# Fitting an antibody to a TfoX domain

How does an antibody grip a surface where greasy side chains sit among acids and amides? This site on a TfoX N-terminal domain-containing protein from Alphaproteobacteria mixes all three across helices, loops and a short piece of strand. Burying hydrocarbon is generally favorable, but a polar group taken out of water needs a new partner.

The target sequence: MAYDKGLAQIMRDDLCDVIGISVKKLFGGLAFMYAGHMVCGIHKDGAMFRVGKDQEAEAKAIEGAGDMMFTGRKMGGLIDVTDEAFVDDNRRALCMGMALLHAQSLPPKS

The starting antibody Fv: VH: QVQLVQSGAEVKKPGASVKVSCKAFGYIDLLSFIHWVRQAPGQGLEWVGWILPLTGRTNYAQKFQGRVTMTRDTSISTAYMELSRLRSDDTAVYYCARASLYKQASDIWGQGTMVTVSS VL: DIQMTQSPSSVSASVGDRVTIACRASESINNFLNWYQQRPGKAPQLLIYAASKLQSGVPSRFSGSGSGTDFTLTINSLQPEDFATYYCQQHVYGIPTFGGGTKLEIK

Structure prediction before any mutation:
Amino acid sequence: MAYDKGLAQIMRDDLCDVIGISVKKLFGGLAFMYAGHMVCGIHKDGAMFRVGKDQEAEAKAIEGAGDMMFTGRKMGGLIDVTDEAFVDDNRRALCMGMALLHAQSLPPKS
Amino acid sequence: QVQLVQSGAEVKKPGASVKVSCKAFGYIDLLSFIHWVRQAPGQGLEWVGWILPLTGRTNYAQKFQGRVTMTRDTSISTAYMELSRLRSDDTAVYYCARASLYKQASDIWGQGTMVTVSS
Amino acid sequence: DIQMTQSPSSVSASVGDRVTIACRASESINNFLNWYQQRPGKAPQLLIYAASKLQSGVPSRFSGSGSGTDFTLTINSLQPEDFATYYCQQHVYGIPTFGGGTKLEIK
Repeated sequence: MAYDKGLAQIMRDDLCDVIGISVKKLFGGLAFMYAGHMVCGIHKDGAMFRVGKDQEAEAKAIEGAGDMMFTGRKMGGLIDVTDEAFVDDNRRALCMGMALLHAQSLPPKS
Repeated sequence: QVQLVQSGAEVKKPGASVKVSCKAFGYIDLLSFIHWVRQAPGQGLEWVGWILPLTGRTNYAQKFQGRVTMTRDTSISTAYMELSRLRSDDTAVYYCARASLYKQASDIWGQGTMVTVSS
Repeated sequence: DIQMTQSPSSVSASVGDRVTIACRASESINNFLNWYQQRPGKAPQLLIYAASKLQSGVPSRFSGSGSGTDFTLTINSLQPEDFATYYCQQHVYGIPTFGGGTKLEIK
């Protein structure tokens, strides 16, 4: 579907050497999975990260990170980031680190 | 090329505290953990905890909760482990080790710091 | 915590032999298993990560296999420098645990 392929390539490059990563096409976007759990993805409005509820407040303190909304509902434990925040190496590394930590804390699905 | 260099051997009395340092030379990527692993004489490896220097976030083995504190000073590329209320069974070599979030494996190890706790 | 059981606790073998070391997890850990070698008086060194991937600089006579709960480290054509203790280590949940170790002695 219509998502920014440049942002998707940045996310692929960050994750290409991470043991346990797979990629799934989802309706309207692309999702990166760690051991069966979504870590992050690219949708038509930009990049999102699953940081989990325990890290959500910390993640939203990053400039350019905010709530992820789906059908008018806040998606708990998920954040959206602006394109500016995502292309900044330090802010992206913080978001990616939080998301990978959260995914690694979960029991593997497969 | 990356090296981890630890502080020198320590001799402590029961009830004291020890603080071991682990200085990184060379480049360590942002998504790397510093693990602390100990080994009592003639025994196996035991995980103590990790710190993620990027954020300062820590995770400690349950056995050490309340007695261990891990910190870092990013300005000098140094991680620290402090163990308090020492007892004789804390006598061990304490290693620091780097594990990237990519491999999730400790591929760089410090030389170890012998901590001896005796009366 | 996930318990890691290594067997045997020690093994004696001759140069040139094929040696296998087993590691069993108390629950499925997928392929999130590492193997380390520790020579006497030295820090551990990474041999294998992701159950079967060889760390850079490790000789090809070392190999790892398995997934889920049962894992094996194999040393083909044992060399004198392979005298060491070998540890498996899982890292599920971000909480690593080590096996008890296997001491390899060269006859």

All structures and binding effects described here are predicted by computation, and none is measured. Antibody residues carry the prefix VH or VL, and numbering runs sequentially along each chain.

At the start, VH CDR-H1 and CDR-H2 lie against the target helix that carries A93, L94 and L101. CDR-H3 reaches target V18, I19 and Y34, while VL touches both that patch and the target loop from L106 to P108.

## The contacts around target Y34 and E58

What does VL F32I do in CDR-L1? Predicted binding is weaker than for the starting design. The phenylalanine rests against target I19, Y34 and A35, and isoleucine, which branches close to the backbone, may cover that surface poorly. This candidate cannot be placed reliably on the target, so its contacts are unknown.

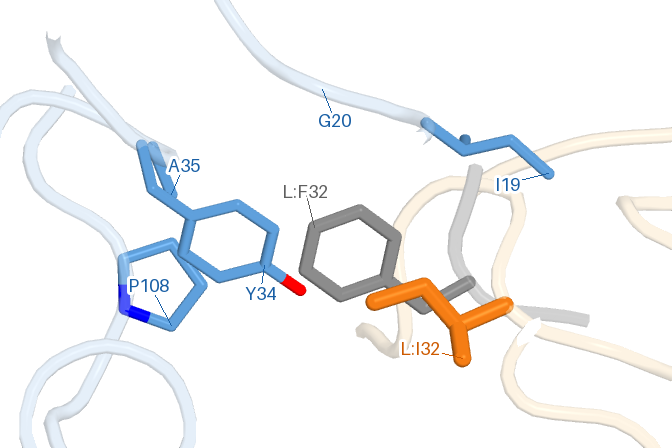
VL F32I beside target I19, G20, Y34, A35 and P108, with the old side chain gray, the new one orange and target residues blue. Each close-up shows one of several predicted models, with close polar atoms joined by dashes; the discussion ignores those that don't recur across predictions.

How does VH R57F fare in CDR-H2? It comes out behind in the prediction. Arginine forms a salt bridge with target E58, which an uncharged ring cannot do. That loss is a plausible cause, though there is no dependable model of the new complex.

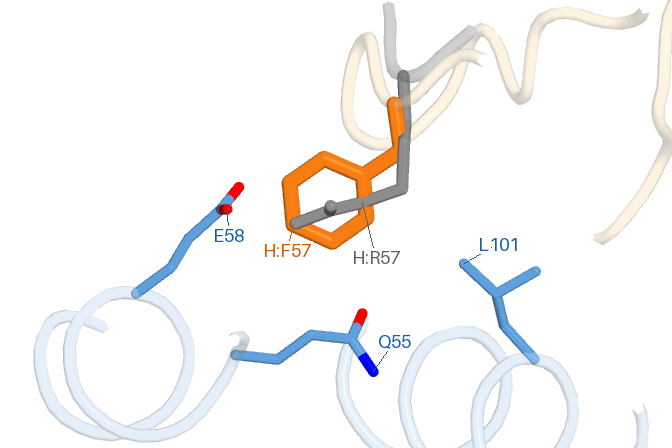
VH R57F with target Q55, E58 and L101.

What follows from VH Q104Y in CDR-H3? The change is predicted to diminish binding. The glutamine lies against target Y34 and hydrogen-bonds to Y34, Q104 and the backbone of I19 on the target. Tyrosine is probably too bulky to stand in for that amide, but its placement is uncertain.

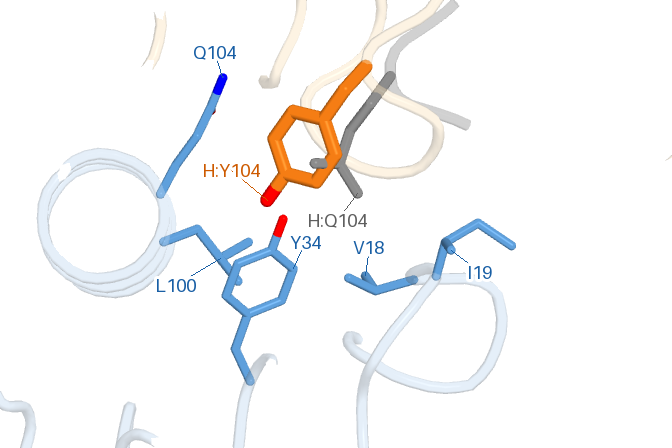
VH Q104Y with target V18, I19, Y34, L100 and Q104.

And a larger ring in CDR-L1, VL F32W? This candidate is predicted to bind worse, leaving the starting design as the running best. No trustworthy pose emerges, but the result suggests that aromatic character alone is not enough against target I19, Y34 and A35.

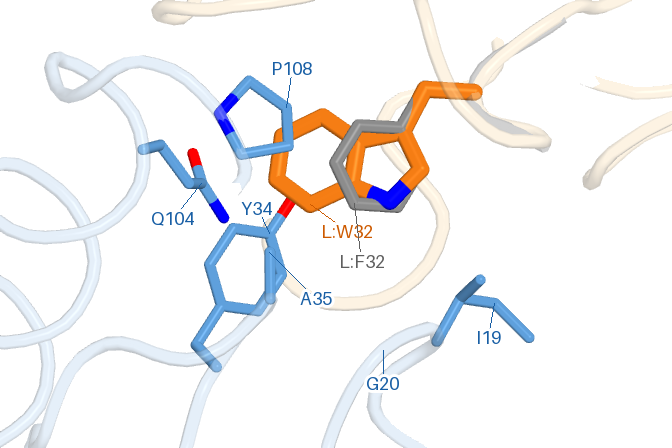
VL F32W laid onto the earlier design's pose, with target I19, G20, Y34, A35, Q104 and P108.

## The target loops at P107 and V18

What happens with VL Y93M in CDR-L3? Predicted binding is improved, and this becomes the running best. Methionine keeps the tyrosine's backbone hydrogen bond with target Q104 and its contact with L106 and P107, and also reaches S105. A flexible chain may follow this stretch more closely than a rigid ring. The gain comes although VH Q104 loses its hydrogen bond to target Q104.

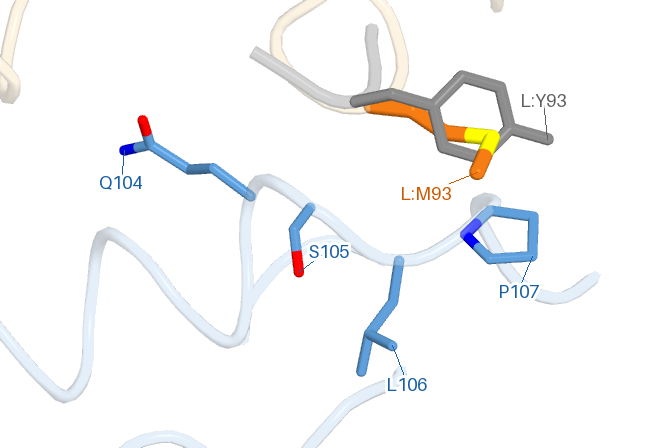
VL Y93M with target Q104, S105, L106 and P107.

How about VH Y102H in CDR-H3? It comes out ahead in the prediction and is carried forward with VL M93. Like tyrosine, histidine sits against target V18 and pairs backbone to backbone with I19. It adds a hydrogen bond to the backbone of target D14, perhaps because the smaller ring puts a polar atom at a suitable distance. Elsewhere, VL F32 loses contact with target P108, and VL M93 loses its backbone bond.

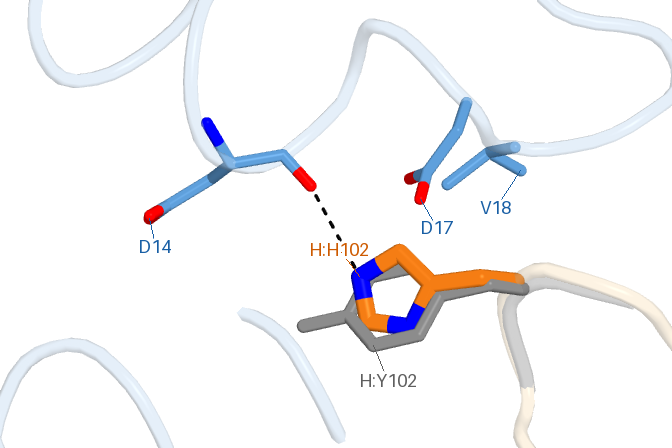
VH Y102H with target D14, D17 and V18.

What if VH R57T is combined with VL M93Y? Predicted binding is far weaker, and neither change is kept. In the running best, the arginine forms salt bridges with target D54 and E58, hydrogen-bonds to Q55 and leans on Q55 and L101, while the methionine touches target S105 and P107. Threonine lacks arginine's reach and charge, and tyrosine undoes an earlier gain. Both may contribute, but this candidate has no reliable structure and does not separate them.

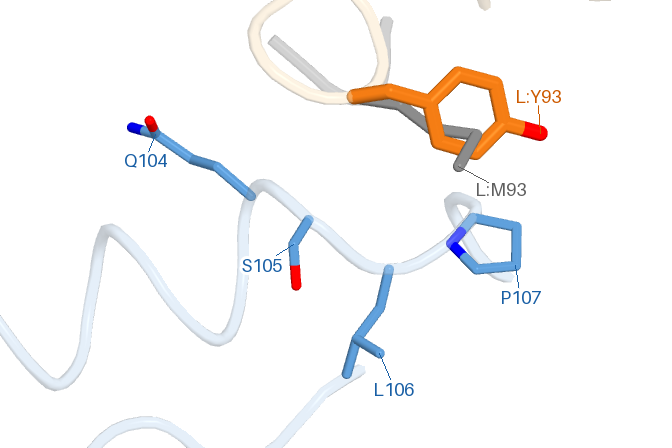
VL M93Y with target Q104, S105, L106 and P107.

## Along the target helix from N90 to Q104

Where does VH L30R in CDR-H1 land? It is predicted to boost binding and joins the running best. Leucine only grazes target N90 and A93, whereas arginine hydrogen-bonds to N90. A long polar side chain seems better suited to this polar end of the helix. Target D89 is nearby, but no salt bridge to it appears.

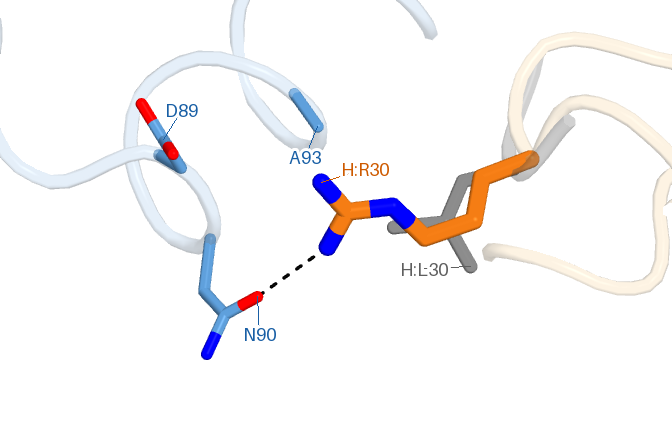
VH L30R with target D89, N90 and A93.

What is the effect of VH L54V in CDR-H2? Predicted binding is sharply reduced, so leucine stays. Both side chains touch target L94, and the local contacts do not explain so large a drop. Farther off, VH L52 gains contact with target L101, and VH L101 loses its backbone hydrogen bond to target Q104. The shorter side chain may shift how the loops sit on the helix.

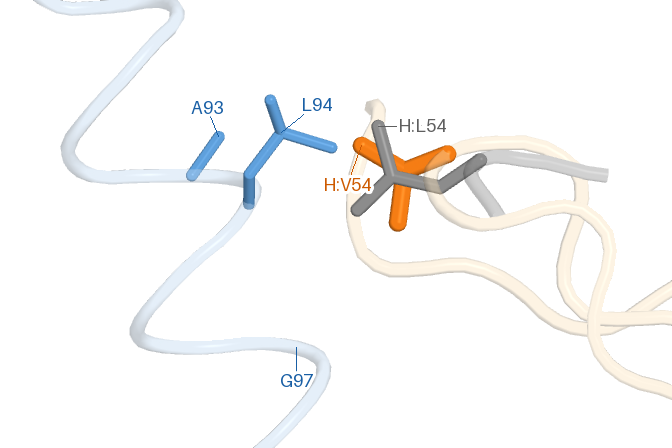
VH L54V with target A93, L94 and G97.

How does an isomer swap in CDR-H3, VH L101I, turn out? The candidate is predicted to bind worse and is dropped. Either residue contacts target L100 and makes a backbone hydrogen bond to target Q104, so the contacts offer no explanation. Branching nearer the backbone may suit this loop less well.

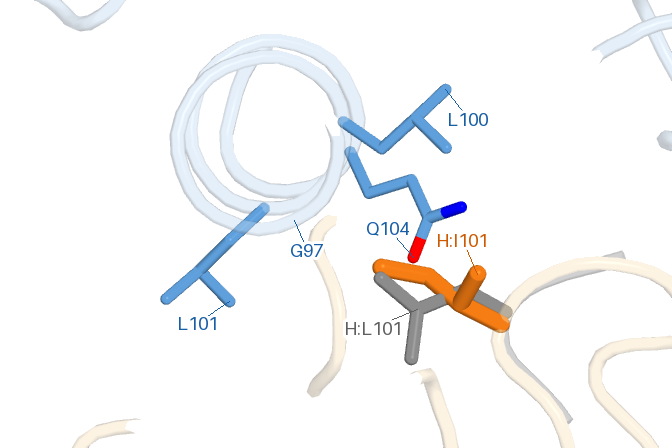
VH L101I with target G97, L100, L101 and Q104.

What about VH Q104G? It comes out far behind the running best in the prediction. Glutamine hydrogen-bonds to target Y34 and the I19 backbone and nestles against target Y34 and Q104, while glycine makes no lasting contact. VL picks up contacts with target G20 and Q104, but VH R57 loses its salt bridge to target D54. Together with the tyrosine result, this suggests that glutamine's size and polar tip both matter.

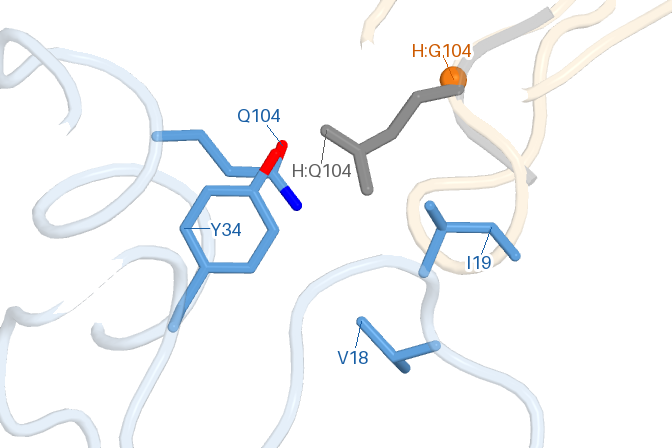
VH Q104G with target V18, I19, Y34 and Q104.

How does VH L52V play out in CDR-H2? Predicted binding is much weaker, and the change is discarded. Leucine only brushes target G97 and L101. Valine does settle against target L101, and VH L101 gains contact with both residues, but VH T55 leaves target M98 and VH R57 leaves target L101. The smaller residue may reach the helix only at its neighbors' expense.

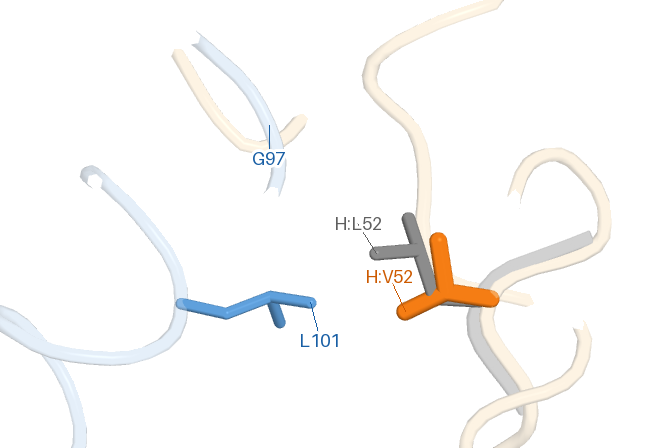
VH L52V with target G97 and L101.

What comes of pairing VH L54I with VH L101V? The pair is predicted to bind far worse, and both leucines remain. Isoleucine touches target A93 as well as L94. Valine holds on to target L100 but loses the backbone hydrogen bond to target Q104. Also gone are the VH T55 contact with target M98 and a VL N30 hydrogen bond to the target S110 backbone. Neither change can be singled out, though the result fits a preference for leucine over beta-branched residues at these positions.

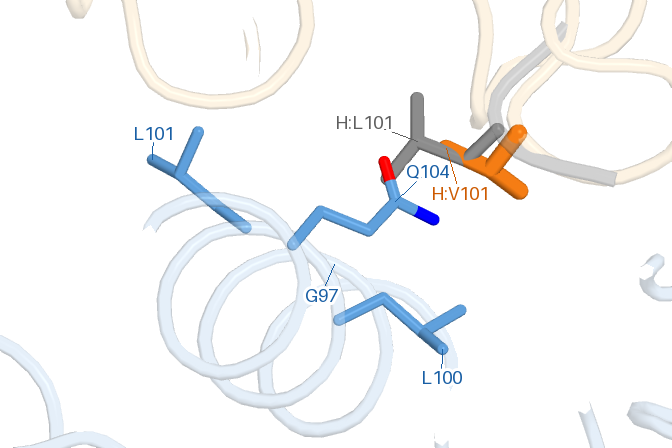
VH L101V with target G97, L100, L101 and Q104.

## The VL footprint and the neighboring helix

How do VL Y49L and VL M93H do together? Predicted binding is greatly reduced, and the running best stands. The framework tyrosine covers target I19, which leucine scarcely reaches. Histidine keeps methionine's contact with target P107 and trades packing against S105 for a hydrogen bond to its backbone. Meanwhile, VH Q104 loses its bond to target I19 and its packing against Y34, and VH R57 loses its salt bridge to target D54. The new bond apparently cannot offset these losses, whichever change causes them.

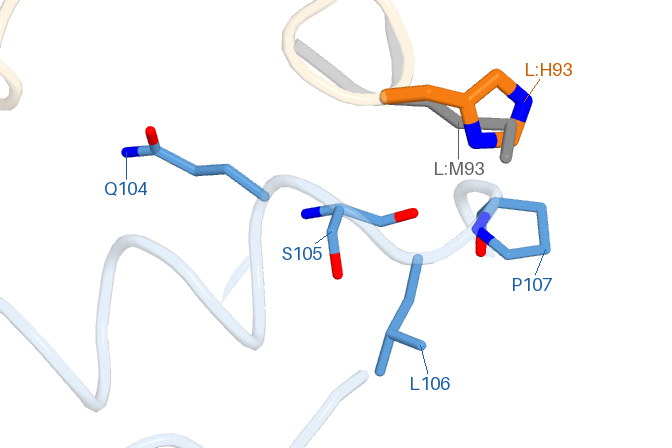
VL M93H with target Q104, S105, L106 and P107.

What do VH L52F and VL G94L do as a pair? Predicted binding is stronger, and both enter the running best. Phenylalanine lies against target G97 and L101, which leucine only skimmed, plausibly using the room that glycine leaves on a helix. VL L94 packs against target Q104, replacing a backbone hydrogen bond, and VH L101 gains contact with target L101 and Q104.

In exchange, VH F33 leaves target L101, VH R57 loses its salt bridge to target D54, and VH H102 loses its bond to target D14. Fuller coverage of the helix may outweigh these losses, but neither change can take the credit alone.

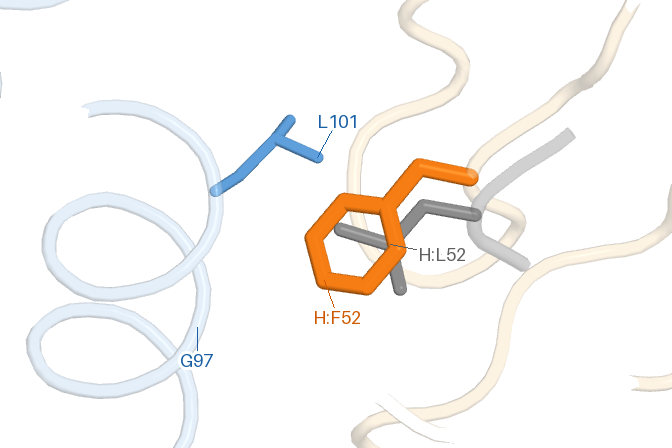
VH L52F with target G97 and L101.

What does VL F32L do? Predicted binding is essentially unchanged, and the running best keeps phenylalanine. The ring now rests on target Y34 and P108. Leucine meets them only lightly, while VH Q104 regains its hydrogen bond to the target I19 backbone. Isoleucine and tryptophan fall behind here, albeit in the starting design, so moderate size without beta-branching may matter more than a ring.

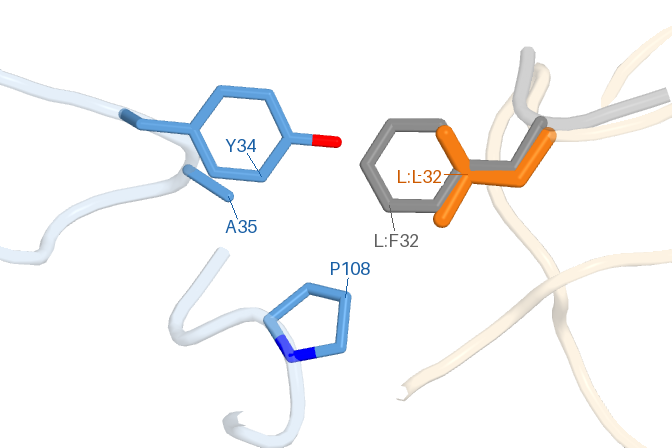
VL F32L with target Y34, A35 and P108.

## The whole interface

The best design overall carries VH L30R, L52F and Y102H with VL Y93M and G94L. It is predicted to bind far better than the start, and its interface is modelled with confidence.

Its sequence: VH: QVQLVQSGAEVKKPGASVKVSCKAFGYIDRLSFIHWVRQAPGQGLEWVGWIFPLTGRTNYAQKFQGRVTMTRDTSISTAYMELSRLRSDDTAVYYCARASLHKQASDIWGQGTMVTVSS VL: DIQMTQSPSSVSASVGDRVTIACRASESINNFLNWYQQRPGKAPQLLIYAASKLQSGVPSRFSGSGSGTDFTLTINSLQPEDFATYYCQQHVMLIPTFGGGTKLEIK

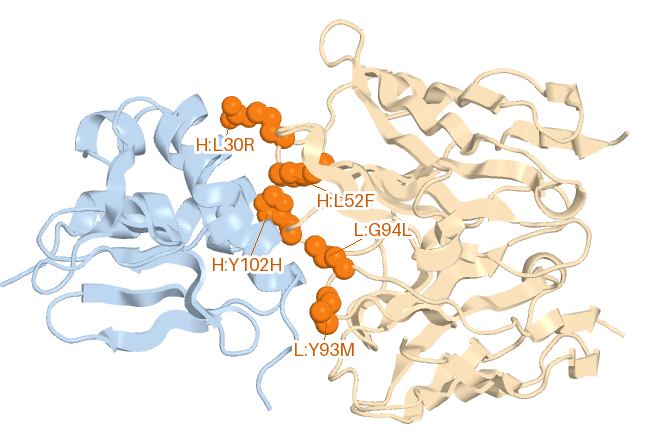
The final complex, with the target pale blue, the antibody pale orange and side chains that differ from the start as orange spheres.

The predictions favor broad nonpolar coverage of the target helix from L94 to Q104. VH W50, F52, L54 and L101 supply it along with VL L94, although VH F52 and VL L94 are supported only as a pair. Beside the helix, they favor flexible VL M93 against target S105 and P107, and phenylalanine or leucine at VL 32 near target Y34. VL Y49 stays on target I19.

Polar side chains are favored where they reach a partner: VH R30 at target N90, VH R57 near target D54 and Q55, VH H102 along the target loop at V18, and VH Q104 at target Y34. The predictions argue against beta-branched replacements at VH 52, 54 and 101 or VL 32, against tryptophan at VL 32, and against giving up the arginine at VH 57 or the glutamine at VH 104.